# Shaping a minibinder against an acetyltransferase

A valine at the very end of the target chain marks one edge of this binding site, which is otherwise rich in aromatic rings. The target is a GCN5-related N-acetyltransferase from Chroococcales, and the binder is an 84-residue miniprotein. Every complex here is a model, and every binding outcome is computed rather than measured.

Target: MYSIRPEIKDDVEGVRLLLEKTFGRPQEADLVDTLREREVITLSMVAHIDGQIVGYIAFSPVEIESESSTQKILGLAPLAILPPYQRQEIGSKLVETGLIECQKMGYQAIVVLGAPEFYNRFGFRQASLYQLYSSFDIPSEFFMVKELLNGALGGHKGVVNYQPEFNQV

Starting binder: MVSDEEVERLLNLSDRELFRAFLSYFGDPSKASFVVFYWYRRLSKIKKALRSSRDPADRRVLRELFRAALEEMFEVVARAKANQ

A model of the two together, with the target as the first chain:
């Protein structure tokens, strides 16, 4: 049985190991470390079993290139589940809990790069339907957005920029 | 290690199909996928260069660059899978 809670400082080592095992390379763990150092992780949560970190989700600010830049929009990345624990709905629970917390904090929308087959169930839709586009050169169906407040993205359009550290992954 | 046939198959995929293939290689589709984006960007850039090249010698070099990047990606995939 796992439980979900906000990340604490004692989790840092377990999160690094989880990210390295999940992605097969250090860059996602390095990303999270650099975002922590600059204090730009808005929300991060862990799933754990008996002290072992088995899941991680983080949200950090993104910006829409527009004339009116009072933006309360976050990017979901990374989402990682330790391989033996994958496909047991832990990832779904991390997303659901994270979205609820972001909404409670007053954020208006969340963007994600990932598979529509997974993210559609949480109300993410292709971001181009909202005239929002990734700064990364990827097929448009894999860049998605969820409004946390209905209509929050009305009047906002353009390219979405993640924190600069994401350019290094 | 990656065969000529597999290289040719991947080079003939659409952008969407290539991205989905890479998602599949890294496993659980639930992940937010910057690792997939990193490899997709690198390989699609070589693919575009190959498609615009008319010189057979340049095309051969570009095809080998594509294979080498694929082999590097599959080493990352293998490390991720070794933890299962």

Each mutant is made from the running best, initially the starting binder, and compared with it.

## F19S, K31Y and F34M

Binder Phe19 touches target Ile138, Pro139 and Phe142, Lys31 hydrogen-bonds to the target's Thr22 backbone, and Phe34 nestles among target Leu113, Phe136, Tyr162 and Phe166. With F19S, K31Y and F34M, does the binder hold on any differently? Yes, its predicted hold loosens.

Ser19 gives up Ile138, Tyr31 loses the hydrogen bond, and Met34 shifts toward target Glu28, Leu31 and Pro78. Leaving the aromatic cluster is a plausible cost, though no mutation is isolated.

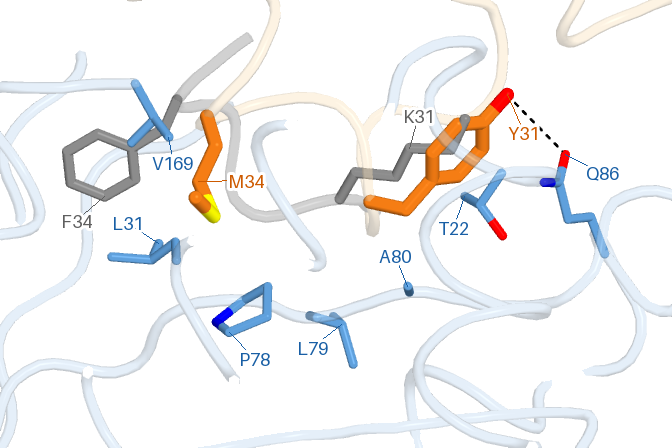
F34M and K31Y near target Thr22, Leu31, Pro78 and Gln86, with old side chains gray, new ones orange and target residues blue. Each close-up shows one of several predicted models, with close polar atoms joined by dashes; only those that persist from model to model count as bonds in the text.

## S33D and Q84R

The binder's loop residue Ser33 pairs backbones with target Leu113, and its terminal Gln84 touches target Pro83. Do S33D and Q84R make the association less stable? Yes, the modelled association is less stable.

Arg84 keeps Pro83, but Asp33 trades the backbone bond for contact with target Phe23. A carboxylate may suit these greasy surroundings poorly.

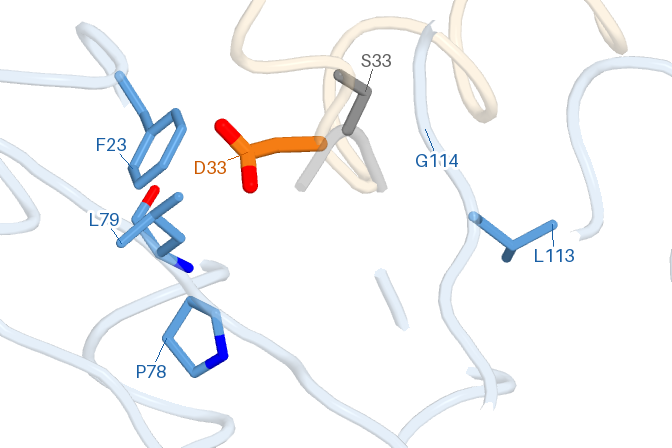
S33D near target Phe23, Leu113 and Gly114.

## S30G and Y38T

Binder Ser30 touches target Phe118 and hydrogen-bonds through its backbone to target Tyr119, while Tyr38, in helix 3, rests on target Arg25 and Val169. Might S30G with Y38T be expected to bind more poorly? No, binding should be similar, and neither is kept.

Gly30 makes no lasting contact, while Thr38 keeps Val169 and hydrogen-bonds to Arg25. Gains and losses may cancel.

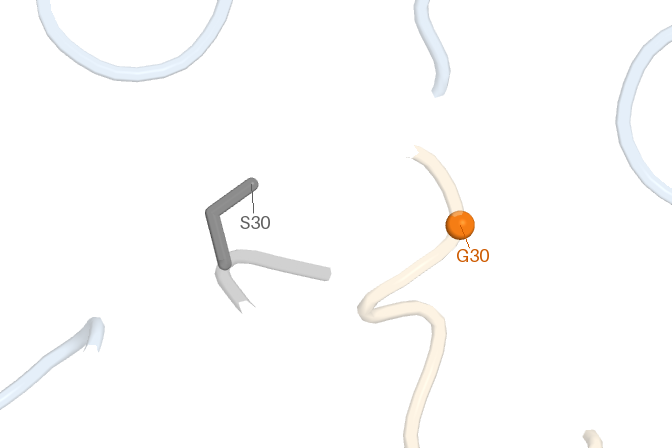
S30G, with the old binder laid onto the new pose and no target residue close enough to draw.

## R20Y, S30A and Y40R

Binder Arg20 forms salt bridges with target Glu117 and Glu141, Ser30 touches target Phe118, and Tyr40 covers target Ile138 and Pro139. What do R20Y, S30A and Y40R mean for binding? Predicted binding is greatly reduced.

Tyr20 hydrogen-bonds to Glu117 but cannot pair charges, and Ala30 only grazes the target. Arg40 reaches the target's Asp137 backbone but leaves Pro139. Lost charge pairing and lost packing probably add up.

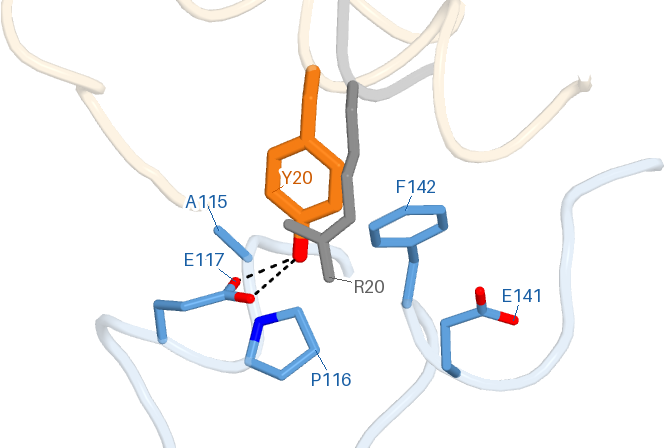
R20Y near target Glu117, Glu141 and Phe142.

## R16N, Y40L and V76I

Binder Arg16 forms a salt bridge with target Glu141, Tyr40 covers target Ile138 and Pro139, and Val76, in helix 4, meets target Gly24 and Arg25. Do R16N, Y40L and V76I weaken the interaction? Yes, it weakens in the model.

Ile76 keeps the same partners. Asn16 offers Glu141 only a neutral hydrogen bond and Leu40 misses Ile138, making these the likelier causes.

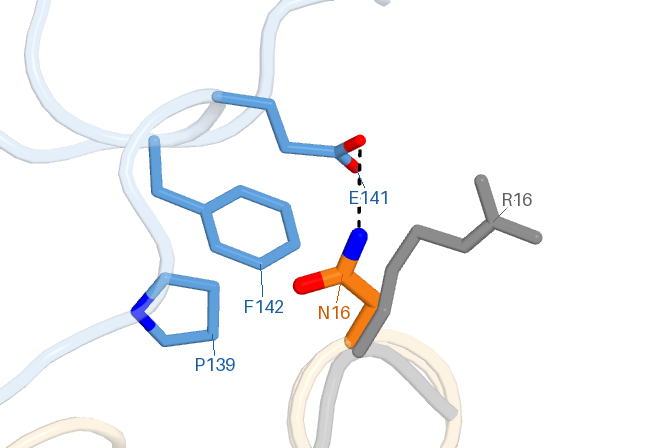
R16N near target Pro139, Glu141 and Phe142.

## F19I, D28I and K31S

Binder Phe19 lies against target Ile138, Pro139 and Phe142. In the loop, Asp28 touches target Gln86, and Lys31 meets target Thr22 and Phe23. Do F19I, D28I and K31S change the binder's grip? Yes, it is predicted to hold on better, and this mutant becomes the running best.

Ile19 retains Pro139 and Phe142, Ile28 settles against Phe23, and Ser31 hydrogen-bonds to the target's Leu79 backbone. Binder Phe37 trades target Phe136 for Gly114 and Phe142. A greasier, closer-fitting loop may explain the gain, but the credit belongs to the set.

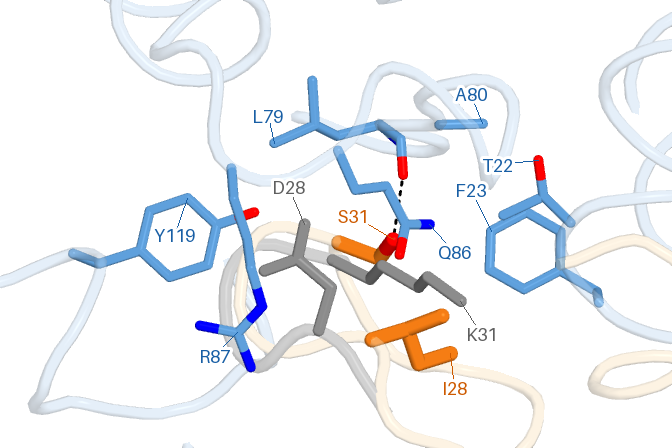
K31S and D28I near target Thr22, Phe23, Leu79 and Gln86.

## Y38T and Q84R

Binder Tyr38 now rests on target Val169, and Gln84 still touches target Pro83. Do Y38T and Q84R destabilize the association? Yes, the computed stability falls.

Thr38 gains a hydrogen bond to the Val169 backbone, while binder Arg41 loses its own. Arg84 adds one to target Gln86. These contacts do not clearly explain the decline.

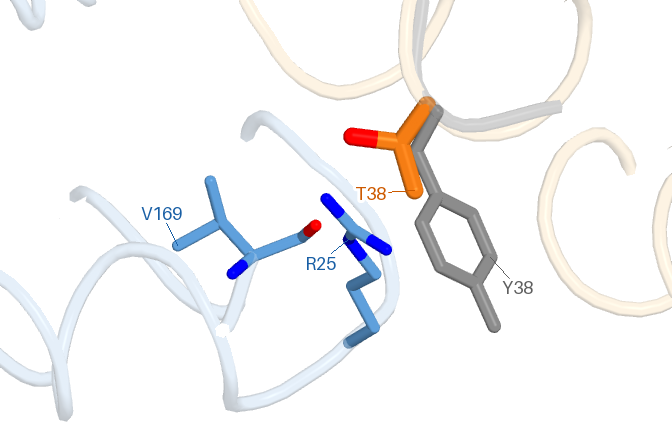
Y38T near target Arg25 and Val169.

## R20K and K48R

Binder Arg20 pairs with target Glu117 and Glu141, and Lys48 with target Asp137. Should R20K with K48R bind more poorly? No, similar binding is expected, and the running best stays.

Arg48 preserves its salt bridge, but Lys20 only brushes Glu117 and target Phe142. The bridges at position 20 thus seem dispensable here, perhaps because the positive charge remains.

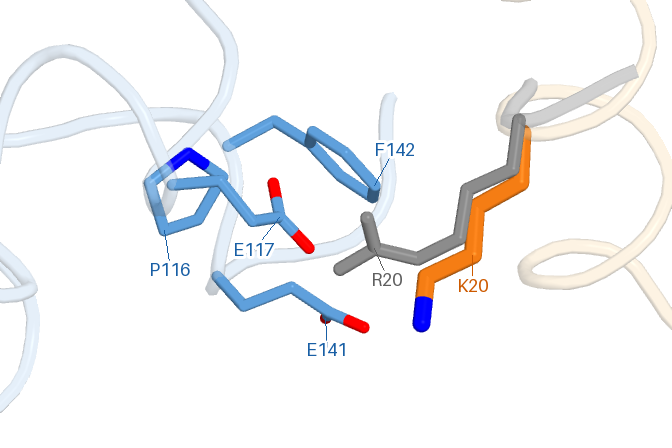
R20K near target Glu117, Glu141 and Phe142.

## S33D, F34M and Y38T

Binder Ser33 pairs backbones with target Leu113, Phe34 sits in the target's aromatic cluster, and Tyr38 touches target Val169. What follows from S33D, F34M and Y38T? Reduced binding is predicted.

Asp33 hydrogen-bonds to the target's Ala115 backbone instead, and Thr38 keeps Val169. Met34 again abandons the cluster, suggesting that a flexible chain substitutes poorly for a ring there.

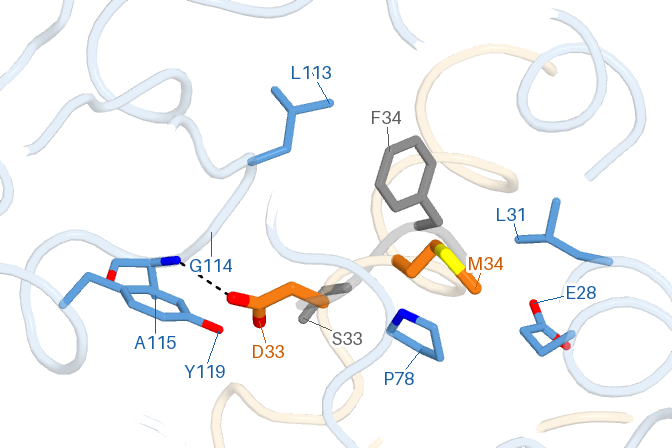
F34M and S33D near target Glu28, Leu31, Pro78, Gly114 and Ala115.

## G27R, A32K and F37T

Binder Gly27 skims target Gln86, Ala32 touches target Ala77 and hydrogen-bonds to target Tyr119, and Phe37 spans target Leu113, Gly114, Ile138 and Phe142. Do G27R, A32K and F37T weaken the interaction? Yes, the modelled interaction is far weaker.

Arg27 finds no stable partner, Lys32 barely reaches target Leu79, and Thr37 keeps only Ile138. Lysine is probably too long for the alanine's niche, and threonine too small to replace the ring.

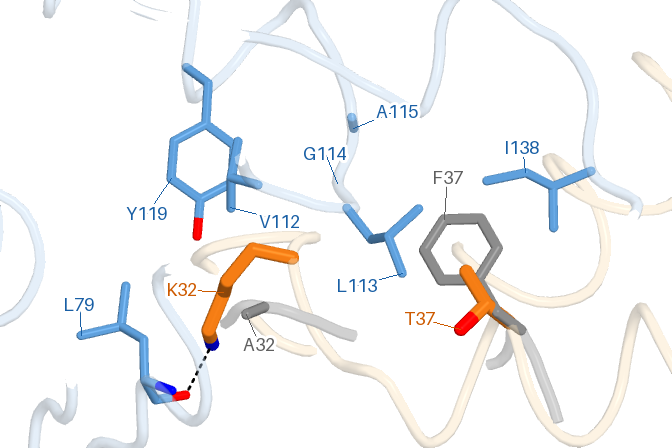
A32K and F37T near target Leu79, Leu113, Tyr119 and Ile138.

## L23Y and S30G

Binder Leu23 grazes target Ala115 and Phe142, while Ser30 meets target Phe118 and Tyr119. With L23Y and S30G, does the binder hold on differently? Yes, its predicted hold improves, and this mutant becomes the running best.

Tyr23 leans on Ala115, and Gly30 keeps the backbone bond to Tyr119. Binder Ala32 gains contact with target Leu76 and pairs backbones with target Leu79. Glycine may let the loop settle, though it brought no gain alongside Y38T, so tyrosine or the surrounding sequence may matter.

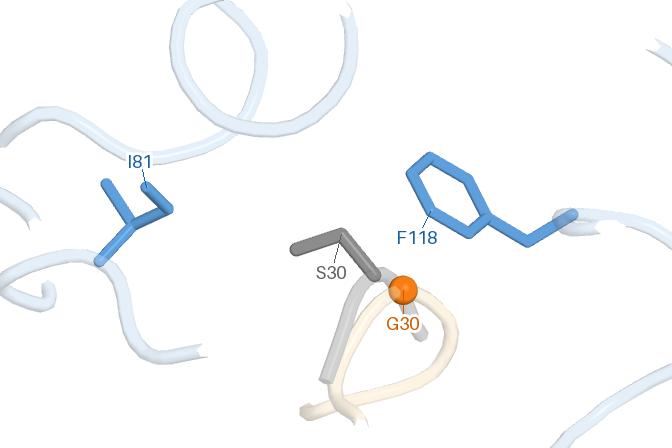
S30G near target Ile81 and Phe118.

## R16T and Y38T

Binder Arg16 pairs with target Glu141, and Tyr38 rests on target Val169. Do R16T and Y38T make the complex less stable? Yes, lower stability is predicted.

Thr38 adds hydrogen bonds to target Arg25 and the Val169 backbone. Thr16, like asparagine earlier, replaces a salt bridge with a neutral hydrogen bond, hinting that charge matters here.

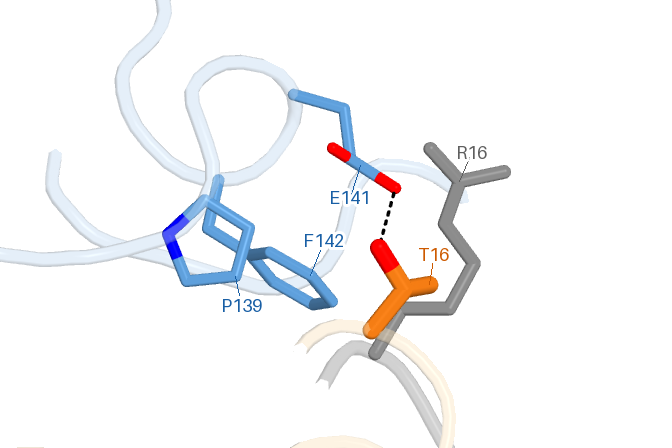
R16T near target Pro139, Glu141 and Phe142.

## F37Y, Y40K and A80V

Binder Phe37 lies between target Leu113 and Phe142, Tyr40 covers target Ile138 and Pro139, and Ala80 touches target Phe23. Might F37Y, Y40K and A80V bind more poorly? Yes, poorer binding is expected.

Tyr37 hydrogen-bonds to the target's Gly114 backbone, and Val80 keeps Phe23. Lys40 reaches the target's Asp137 backbone but leaves Pro139. Like arginine and leucine, it covers only part of the tyrosine's patch, a possible cause.

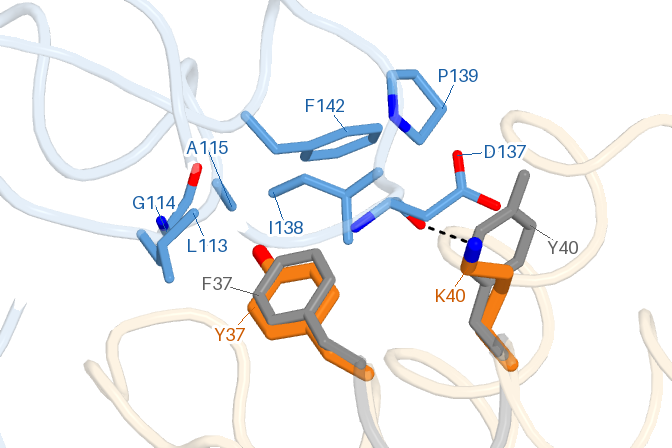
F37Y and Y40K near target Gly114, Asp137, Ile138 and Pro139.

## I19N, S33R and Y38H

Binder Ile19 touches target Pro139 and Phe142, Ser33 now touches target Phe23 and hydrogen-bonds to target Glu28, and Tyr38 meets target Val169. How do I19N, S33R and Y38H affect binding? Predicted binding drops sharply.

The model cannot place this mutant reliably, so its contacts offer no explanation. Polarity at position 19 and bulk at 33 are only suspects.

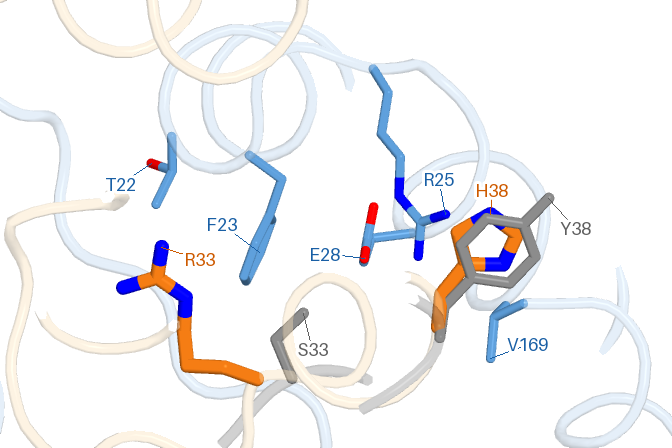
S33R and Y38H in an uncertain pose near target Phe23, Glu28 and Val169.

## F34Q, F37Y and Y38R

Binder Phe34 occupies the target's aromatic cluster, Phe37 spans target Leu113 to Phe142, and Tyr38 touches target Val169. Do F34Q, F37Y and Y38R weaken the interaction? Yes, severely, according to the prediction.

Gln34 retains only target Phe166 and Val169, Tyr37 slides toward target Phe136 and Asp137, and binder Ala32 loses target Leu79. Arg38 hydrogen-bonds to the backbone of the target's tail, which apparently cannot offset the disrupted packing.

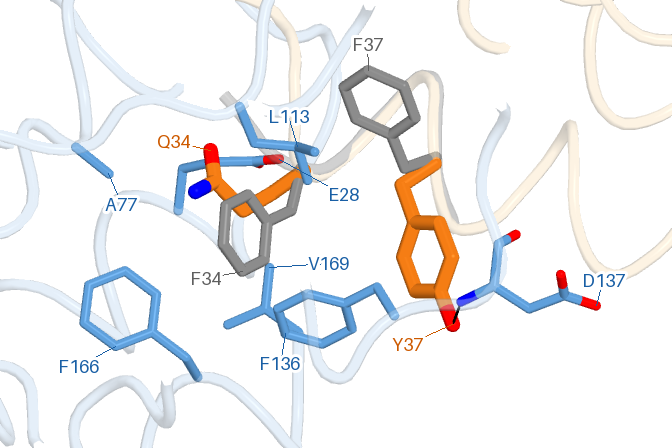
F34Q and F37Y near target Leu113, Phe136, Asp137 and Phe166.

## What this target wants

The best design carries F19I, L23Y, D28I, S30G and K31S. It is predicted to bind far better than the start, with a confidently modelled interface.

Final binder: MVSDEEVERLLNLSDRELIRAFYSYFGIPGSASFVVFYWYRRLSKIKKALRSSRDPADRRVLRELFRAALEEMFEVVARAKANQ

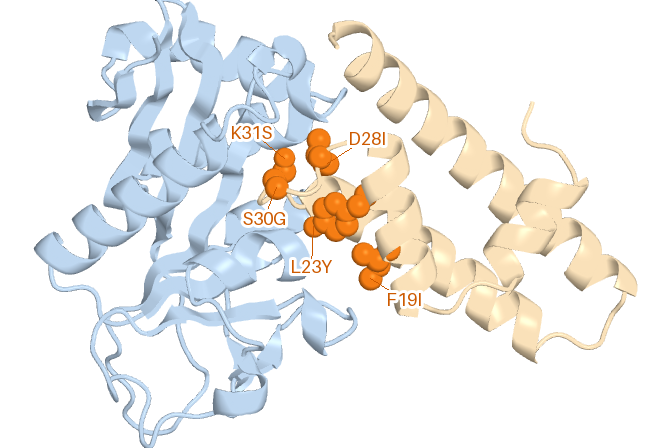
The final complex, with the target pale blue, the binder pale orange and side chains that differ from the start as orange spheres.

Since mutations always came in groups, individual preferences are inferences. The predictions favor aromatic rings on the binder's helix 3: Phe34 in the target's aromatic cluster, Phe37 between target Leu113 and Phe142, and Tyr40 over target Ile138 and Pro139. On helix 2, they favor hydrophobic Ile19, Tyr23 against target Ala115, and positive charges at 16 and 20 facing target Glu141 and Glu117.

In the binder's loop, they favor Ile28 against target Phe23, followed by small residues at 30 to 33 that let the chain approach target Leu79 and Tyr119. They argue against long or charged side chains at 32 and 33, neutral ones at 16, and trading hydrophobic packing for extra hydrogen bonds.